The target was a Brix domain-containing protein from the TACK group of archaea, and the sequence used may be a single domain of it. The site was a surface of helices, strands and loops, addressed by a 113-residue nanobody (VHH).

Target sequence: MTILITTSRRTNQRTRRLAKELSWVIPFSIKINRGHMSLDDLRRLMYVKGFSKLIIITSRRGNPCTINFLYPSLKKFEYFLTLEIVGLKLQVDSKTHTILNEIQLRYIGGDKRIFEKLKTFIGEYLYDPLRKNGIKGYLSIREGEGHTILQFEDMDGEPIYPLLKVVLMRNELWC

Starting nanobody: QVQLVESGGGLVQPGRSLRLSCAASGYTISLFNMAWYRQAPGKQRELVASINVEGKAEYADSVKGRFTISRDNGKNTVYLQMNSLKPEDTAVYYCNVLFGKYWGQGTQVTVSS

Co-folded model of the target and the binder:
């Protein structure tokens, strides 16, 4: 089962980098360049290639803006979860390169609705043995100051980036 | 590792009903939009029904009103109730994750006088 990760058509280097780093820490995911593809072009590509889930990162004024979790349907995409990005730290900012082949999703605090939706979309536990370079880790959902934190961690509890500070959006509003 | 086992097909007269089942293993179907597809001889496989993770269904126009997709996440099973069957519904029926690439053997449905 493969999750496709990409960006909006209007994008920038930092947004593309977030998409790439997410593909390193979410097992069974891959990043592609959006190019000029419409949403309908993406849906057709996903059908041909057999992708069942989509993550799109949008940008606004040169920065990542939202992360959207979508399922394809018969004629279009269903927006299952949309999060506004209000803070971000990347592996590139720390000069690290970590790949996870196994993650356990954990709820520690923050918006429980975000946790429950991520549990459905990603699953509580993922293990991709085909990622030979990967290590085990966690995706911990934590409370922040007016937001929820999506924190990857290794087995020792040390931070693994990307780290996302997010707020739940009611619908598929665009930036 | 993924297995999809379709069952419940058969030979029936026009106007009759069949109920198809799909037992999945290696998937936790509650995480996915699920679908039924069919493939008639000489035709491409087509999507006939889907059901999302929240239980909302969508149907191809050719089966709308006659077919009902449902899911039982506790049994890891998807169903297709096919009513008012027509000769045009004759096909091998497959279940899958919506847009999934792994296929079972399918179950034959034949609607003929």
């Amino acid at each position: 089962m493969t999750i496709l990760i990409t960006t909006s058509r209007r994008t920038n280097q930092r947004t593309r980098r977030l998409a790439k780093e997410l593909s390193w820490v979410i097992p069974f995911s891959i990043k592609i360049n959006r190019g000029h593809m419409s949403l309908d072009d993406l849906r057709r590509l996903m059908y041909v290639k057999g992708f069942s889930k989509l993550i799109i990162i949008t940008s606004r004024r040169g920065n990542p803006c939202t992360i959207n979790f979508l399922y394809p349907s018969l004629k279009k995409f269903e927006y299952f979860l949309t999060l506004e990005i209000v803070g971000l730290k990347l592996q590139v900012d720390s000069k690290t390169h970590t790949i996870l082949n196994e993650i356990q999703l954990r709820y520690i605090g923050g918006d429980k609705r975000i946790f429950e939706k991520l549990k459905t979309f990603i699953g509580e536990y993922l293990y991709d043995p085909l990622r030979k370079n990967g290590i085990k880790g966690y995706l911990s959902i934590r409370e922040g100051e007016g937001h929820t934190i999506l924190q990857f961690e290794d087995m020792d509890g040390e931070p693994i980036y990307p780290l996302l500070k997010v707020v739940l959006m009611r619908n598929e509003l665009w930036c | 590792q993924v297995q999809l086992v379709e069952s419940g097909g058969g030979l029936v007269q026009p106007g009759r009903s069949l109920r198809l089942s799909c037992a999945a293993s290696g998937y936790t179907i509650s995480l996915f939009n699920m679908a039924w597809y069919r493939q008639a001889p000489g035709k491409q496989r087509e999507l006939v029904a889907s059901i999302n993770v929240e239980g909302k269904a969508e149907y191809a126009d050719s089966v709308k009103g006659r077919f009902t997709i449902s899911r039982d996440n506790g049994k890891n099973t998807v169903y297709l109730q096919m009513n008012s069957l027509k000769p045009e519904d004759t096909a091998v029926y497959y279940c899958n994750v919506l847009f999934g690439k792994y296929w079972g053997q399918g179950t034959q449905v034949t609607v003929s006088s």

Residues are numbered sequentially along each chain, with no antibody numbering scheme. On the target, the helices contributed Arg43, Met46 to Lys49, Lys117 and Thr120. The strands contributed Lys53, Tyr71, Pro72, Glu78 and Phe80, and the loops added Met1, Gly50 to Ser52, Ser73 and Leu74. Nothing was measured in the lab: every structure and every outcome was computed. Each variant was made from the running best and compared with it.

Lys101→Leu, in the nanobody's CDR3, made predicted binding stronger. Both the lysine and the leucine lay against target Lys49 and Gly50, so the partners did not change. Leucine kept a nonpolar surface there while removing a positive charge next to Lys49, which may account for the gain. This variant became the running best.

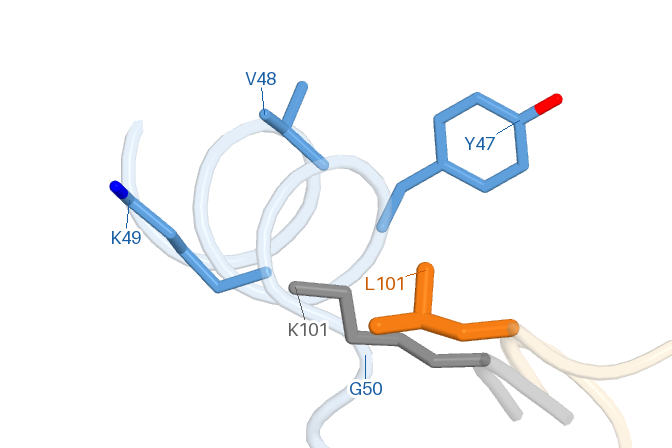
Lys101→Leu beside target Tyr47, Val48, Lys49 and Gly50, with the old side chain in gray, the new one in orange and the target's residues in blue. Each close-up shows one of several predicted models, with close polar atoms joined by dashes; the description keeps to bonds found in a majority of the models.

Asn52→Asp + Glu58→Tyr, both in CDR2, decreased predicted affinity sharply. Binder Asn52 had donated a hydrogen bond to target Glu78. Binder Glu58 had touched target Leu74 and hydrogen-bonded to its backbone, despite lying near the like charge of Glu78. The variant could not be placed reliably, so its new contacts were unknown. Aspartate would put a negative charge where Glu78 had a donor, a plausible cause, although the tyrosine may also have contributed.

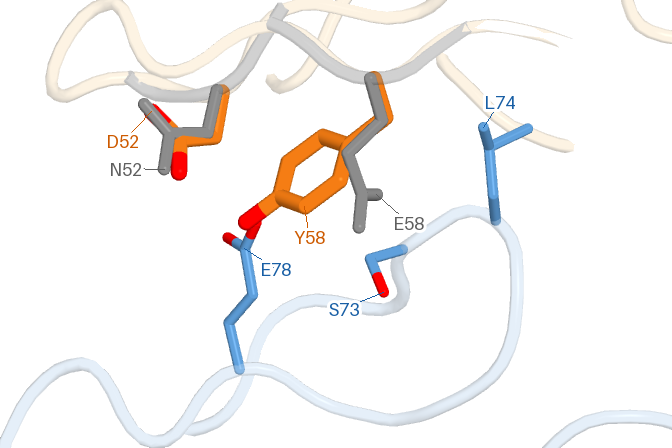
Asn52→Asp + Glu58→Tyr laid onto the earlier design's pose, with target Ser73, Leu74 and Glu78.

With Asn33→Phe + Leu101→Asn, in CDR1 and CDR3, predicted binding was weaker. Asn33 had rested on target Tyr71 and hydrogen-bonded to Glu78 and the backbone of Pro72. Phenylalanine touched Tyr71 and Glu78 but had no polar group to keep those bonds. Asn101 reached Gly50 and no longer Lys49. Elsewhere, binder Phe32 lost contact with target Ser52, and binder Asn52 no longer lay snugly against Glu78. Either substitution could have been costly.

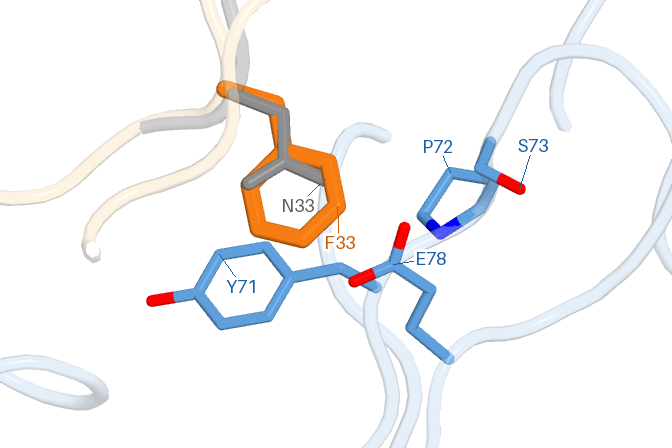
Asn33→Phe with target Tyr71, Pro72, Ser73 and Glu78.

Leu98→Phe + Phe99→Trp + Leu101→Tyr led to a large decrease in predicted affinity. In the running best, Leu98 touched target Ser73, Phe99 sat among Arg43, Met46, Tyr47 and Pro72, and Leu101 covered Lys49 and Gly50. No dependable pose emerged for the variant. Enlarging these CDR3 side chains together may have overcrowded the interface, but no single substitution could be blamed.

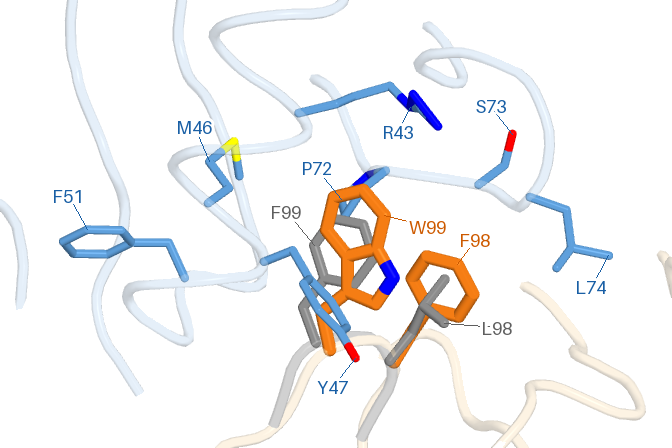
Leu98→Phe + Phe99→Trp with target Arg43, Met46, Tyr47, Phe51, Pro72, Ser73 and Leu74.

Val53→Met, in CDR2, left predicted binding much weaker. The valine had fitted against target Tyr71, Phe80 and Thr120, whereas the methionine variant had no well-defined position on the target. Both side chains are hydrophobic, so shape was the likelier problem: a long, flexible chain may not suit a space filled by a short, branched one.

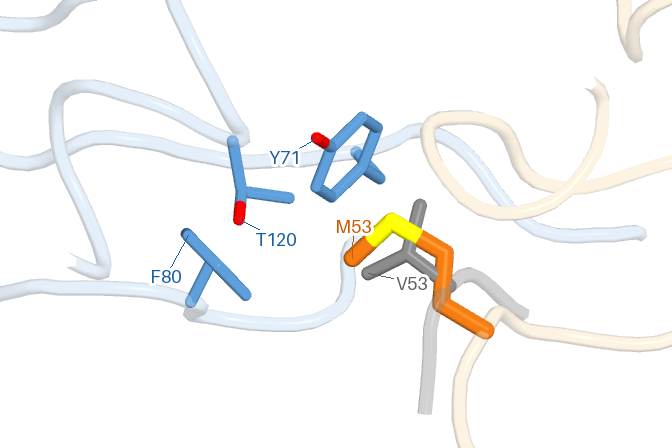
Val53→Met with target Tyr71, Phe80 and Thr120.

Predicted affinity decreased with Val53→Ile. Isoleucine still met target Tyr71 and Phe80 but lost Thr120. The salt bridge between binder Glu54 and target Lys117 also disappeared, as did the contacts of binder Leu31 with Gly123 and binder Phe32 with Ser52. The extra carbon seemed enough to ease the nanobody away from the helix bearing Lys117 and Thr120.

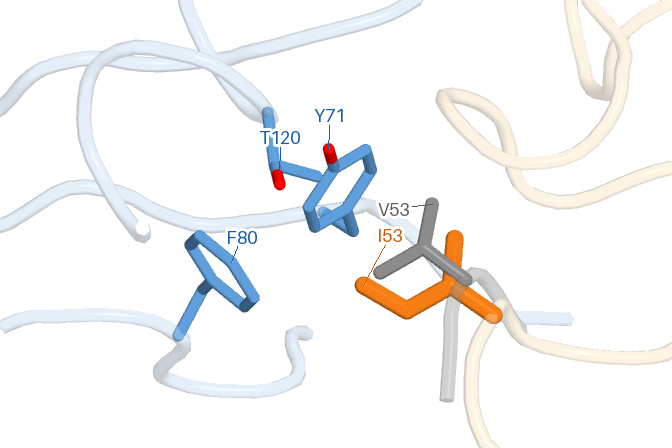
Val53→Ile with target Tyr71, Phe80 and Thr120.

Leu98→Ser, in CDR3, weakened predicted binding greatly. Leucine had touched only target Ser73, yet the serine variant could not be docked with any certainty. That modest contact did not explain so large a loss. A bulky nonpolar residue here may also have supported the loop that presents Phe99.

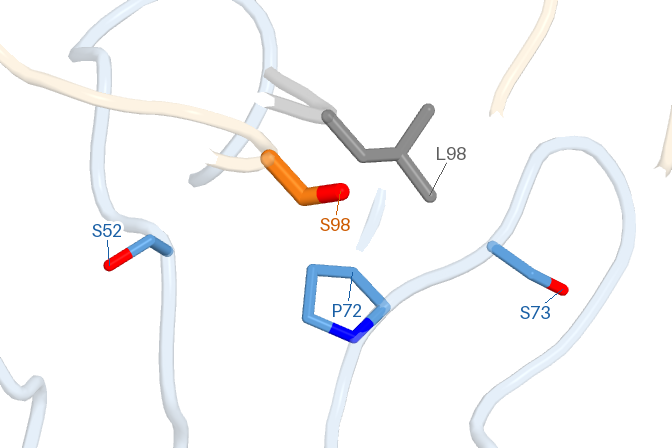
Leu98→Ser with target Ser52, Pro72 and Ser73.

For Phe32→Ile + Asn33→Val + Phe99→His, predicted affinity fell steeply. Binder Phe32 had lain across target Met1, Ser52 and Lys53, Asn33 had supplied hydrogen bonds to Pro72 and Glu78, and Phe99 had occupied the patch around Met46 and Tyr47. The modelled complex was too uncertain to show new contacts. The variant removed an aromatic ring and a polar amide from CDR1 and put a smaller, more polar ring in CDR3, and these effects could not be separated.

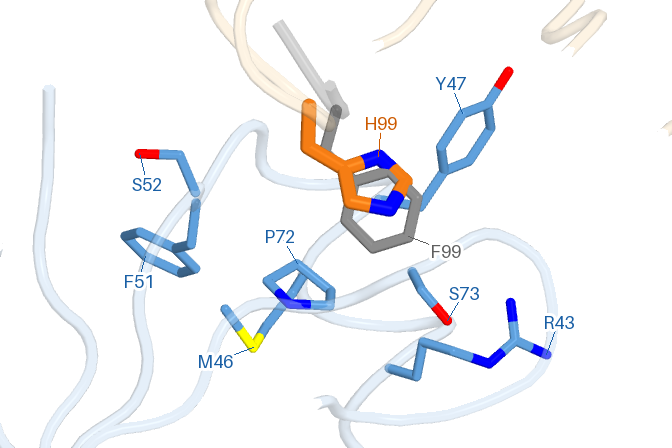
Phe99→His with target Arg43, Met46, Tyr47, Phe51, Ser52, Pro72 and Ser73.

Asn33→His gave far weaker predicted binding. Histidine kept the contact with target Tyr71 and a hydrogen bond to Glu78, but lost the bond to the Pro72 backbone. Binder Glu58 also lost its bond to the Leu74 backbone. Being polar was apparently not enough at position 33, where the compact amide of asparagine could satisfy Glu78 and the target's main chain at once.

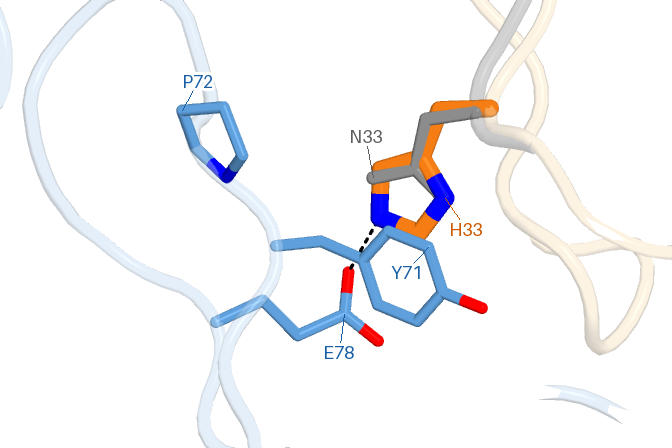
Asn33→His with target Tyr71, Pro72 and Glu78.

Phe99→Gly caused a large drop in predicted affinity. The ring had been in contact with target Arg43, Met46, Tyr47 and Pro72, and without it no convincing pose was found. Glycine would leave this largely nonpolar patch uncovered and make CDR3 more flexible. As a lone substitution, it supported the view that Phe99 was an anchor.

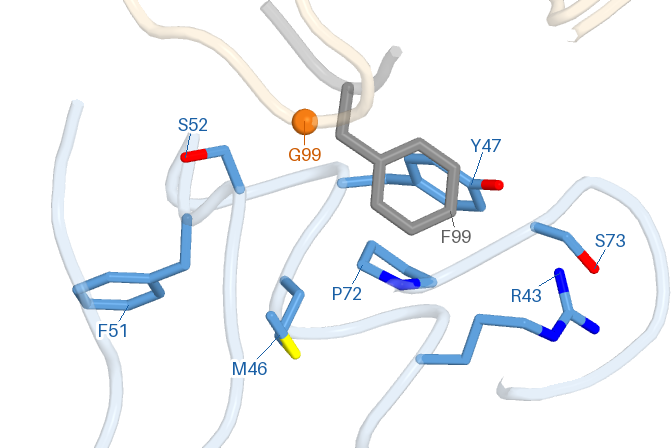
Phe99→Gly with target Arg43, Met46, Tyr47, Phe51, Ser52, Pro72 and Ser73.

Asn33→Phe, this time alone, made predicted binding much weaker. The variant had no reliable placement, and its ring could not have replaced the asparagine's hydrogen bonds to target Pro72 and Glu78. This agreed with the histidine result in pointing to a need for a small polar side chain. The contacts did not explain why the same substitution had cost less alongside Leu101→Asn.

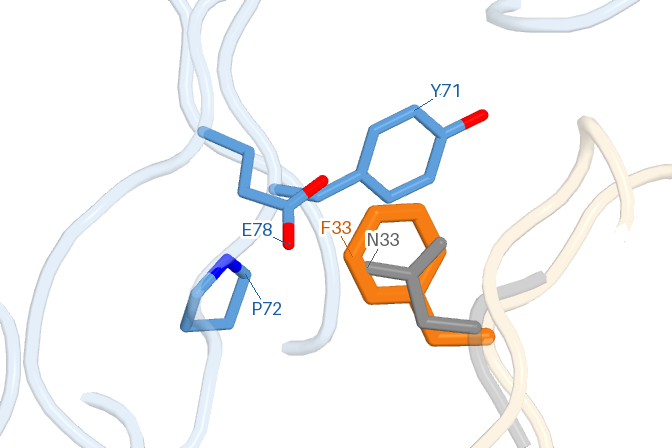
Asn33→Phe with target Tyr71, Pro72 and Glu78.

Leu31→Phe, in CDR1, decreased predicted affinity by a wide margin. Like leucine, phenylalanine hydrogen-bonded through its backbone to target Lys53 and Tyr71 and touched Thr120 and Gly123. The only contact lost was between binder Phe32 and target Ser52, too little to explain the result. The larger ring may have fitted poorly against the target's helix.

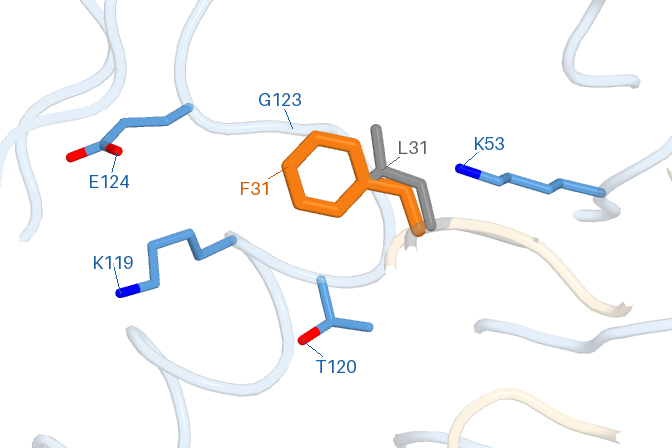
Leu31→Phe with target Lys53, Lys119, Thr120, Gly123 and Glu124.

Predicted binding was weaker with Val97→Gln, in CDR3. Valine had only grazed target Met1 and Ser52, and glutamine kept just a faint contact with Ser52. So small a change at the interface said little about the cause. A longer, polar side chain may have been less suited to the nonpolar Met1 or to the base of the loop.

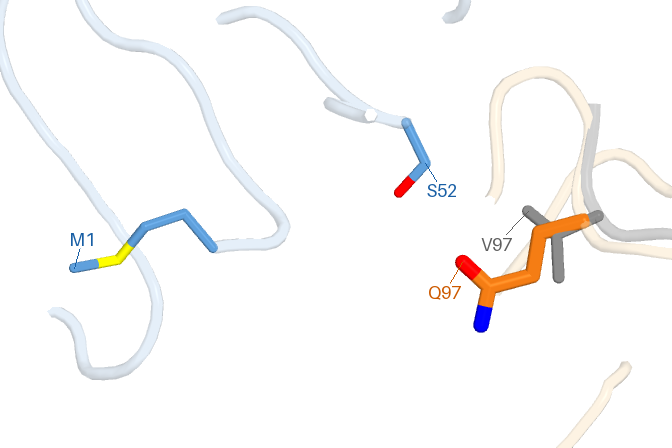
Val97→Gln with target Met1 and Ser52.

Asn52→Tyr + Leu98→Ile + Phe99→Leu lowered predicted affinity severely. Binder Asn52 had hydrogen-bonded to target Glu78, Leu98 had touched Ser73, and Phe99 had covered the patch between Arg43 and Pro72. The variant's position was too uncertain to assign contacts. A bulky tyrosine beside Glu78 and the loss of the ring at 99 were both plausible causes, while the effect of the milder change at 98 could not be read.

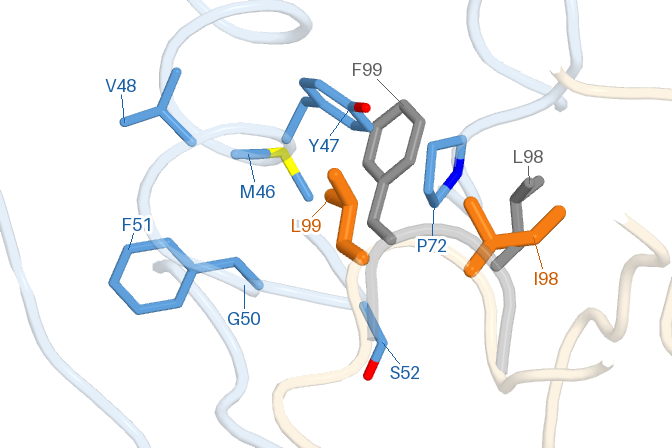
Leu98→Ile + Phe99→Leu laid onto the earlier design's pose, with target Met46, Tyr47, Val48, Gly50, Phe51, Ser52 and Pro72.

Leu31→Gly + Ser50→Ala + Val53→Ile, spanning CDR1 and CDR2, increased predicted affinity. Gly31 kept the backbone hydrogen bonds to target Lys53 and Tyr71 while giving up Thr120 and Gly123. Ala50 settled against target Leu74, which the more polar serine had only brushed. Ile53 again lost Thr120, and the Glu54 salt bridge to Lys117 and the Phe32 contact with Ser52 were again absent. Since Val53→Ile alone had been unfavorable, the gain probably came from less crowding at 31, a better nonpolar match at 50, or both. All three substitutions passed into the new running best.

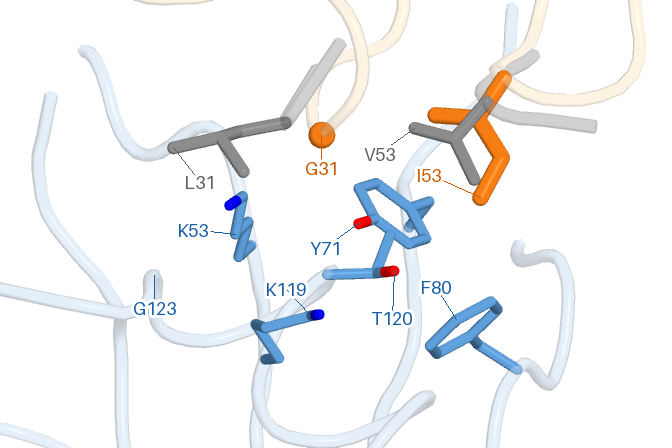
Leu31→Gly + Val53→Ile with target Lys53, Tyr71, Phe80, Lys119, Thr120 and Gly123.

With Ile53→Val + Leu98→Ile, predicted binding became stronger. The restored valine reached target Thr120 as well as Tyr71 and Phe80. Binder Glu54 regained its salt bridge to Lys117 and its contact with Phe80, and binder Phe32 again touched Ser52. In CDR3, Ile98 lay against Pro72, a less polar partner than the Ser73 that leucine had touched. The recovered contacts fitted the earlier preference for valine, though the two substitutions' shares were not separated. The variant became the running best.

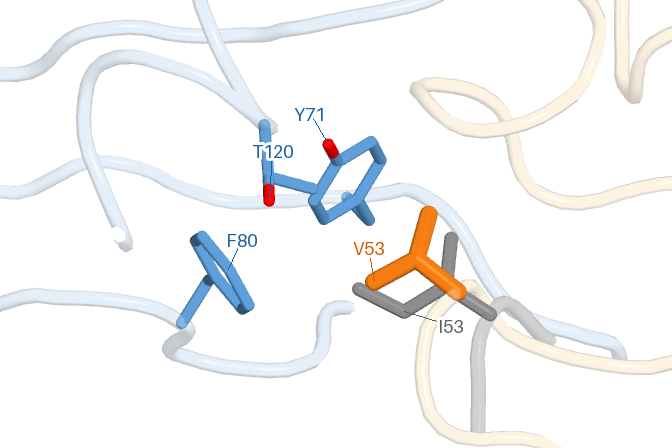
Ile53→Val with target Tyr71, Phe80 and Thr120.

Gly31→Leu + Phe32→Pro, both in CDR1, brought a large decrease in predicted affinity. Leu31 made no stable contact, so the backbone hydrogen bonds to target Lys53 and Tyr71 were gone. Pro32 still touched Met1, Ser52 and Lys53, and added Tyr71. In CDR2, Asn52, Val53 and Glu58 lost close contact with target Glu78, Thr120 and Leu74, respectively. Leucine at 31 had made the backbone bonds in earlier designs, which suggested that proline distorted the loop, although it was not tested alone.

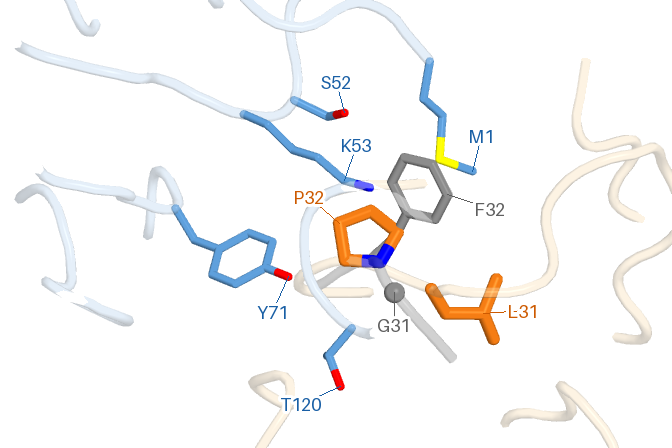
Gly31→Leu + Phe32→Pro with target Met1, Ser52, Lys53, Tyr71 and Thr120.

The best design overall carried Leu31→Gly + Ser50→Ala + Leu98→Ile + Lys101→Leu, with Val53 as in the starting nanobody. Its predicted binding was far stronger than at the start, and its interface was modelled with confidence.

Final nanobody: QVQLVESGGGLVQPGRSLRLSCAASGYTISGFNMAWYRQAPGKQRELVAAINVEGKAEYADSVKGRFTISRDNGKNTVYLQMNSLKPEDTAVYYCNVIFGLYWGQGTQVTVSS

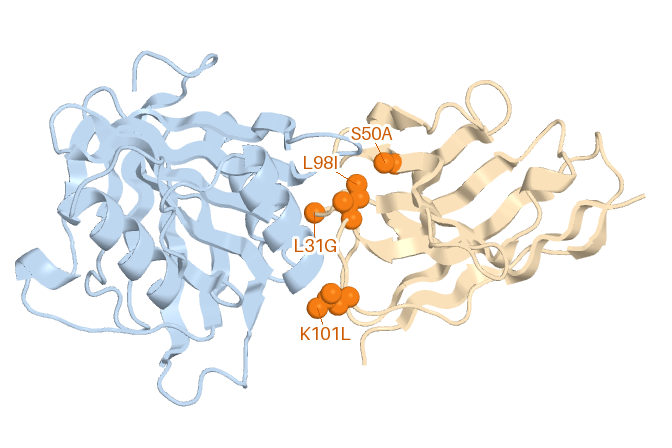
The final complex, with the target in pale blue, the nanobody in pale orange and the side chains that differ from the start as orange spheres.

The predictions favored a binder with a close fit around target Tyr71 and Glu78. In CDR1, this meant asparagine at 33, bonded to Glu78 and the Pro72 backbone, and a main chain at 31 free to bond to Lys53 and Tyr71, for which glycine sufficed. Phe32 covered Met1, Ser52 and Lys53. In CDR2, valine at 53 suited Tyr71, Phe80 and Thr120 and went with an intact salt bridge from Glu54 to Lys117. The best design also kept Asn52 as a donor to Glu78 and placed Ala50 and Glu58 by Leu74, though these positions were never varied alone.

In CDR3, the predictions favored phenylalanine at 99 against Arg43, Met46, Tyr47 and Pro72, flanked by aliphatic residues: valine at 97, isoleucine or leucine at 98, and leucine in place of lysine at 101, next to target Lys49. They disfavored rings at 31 and 33, side chains longer than valine at 53, polar replacements at 97 and 98, and removal of the side chain at 99. Aspartate or tyrosine at 52 and proline at 32 also looked worth avoiding, with the caution that each was seen only alongside other substitutions.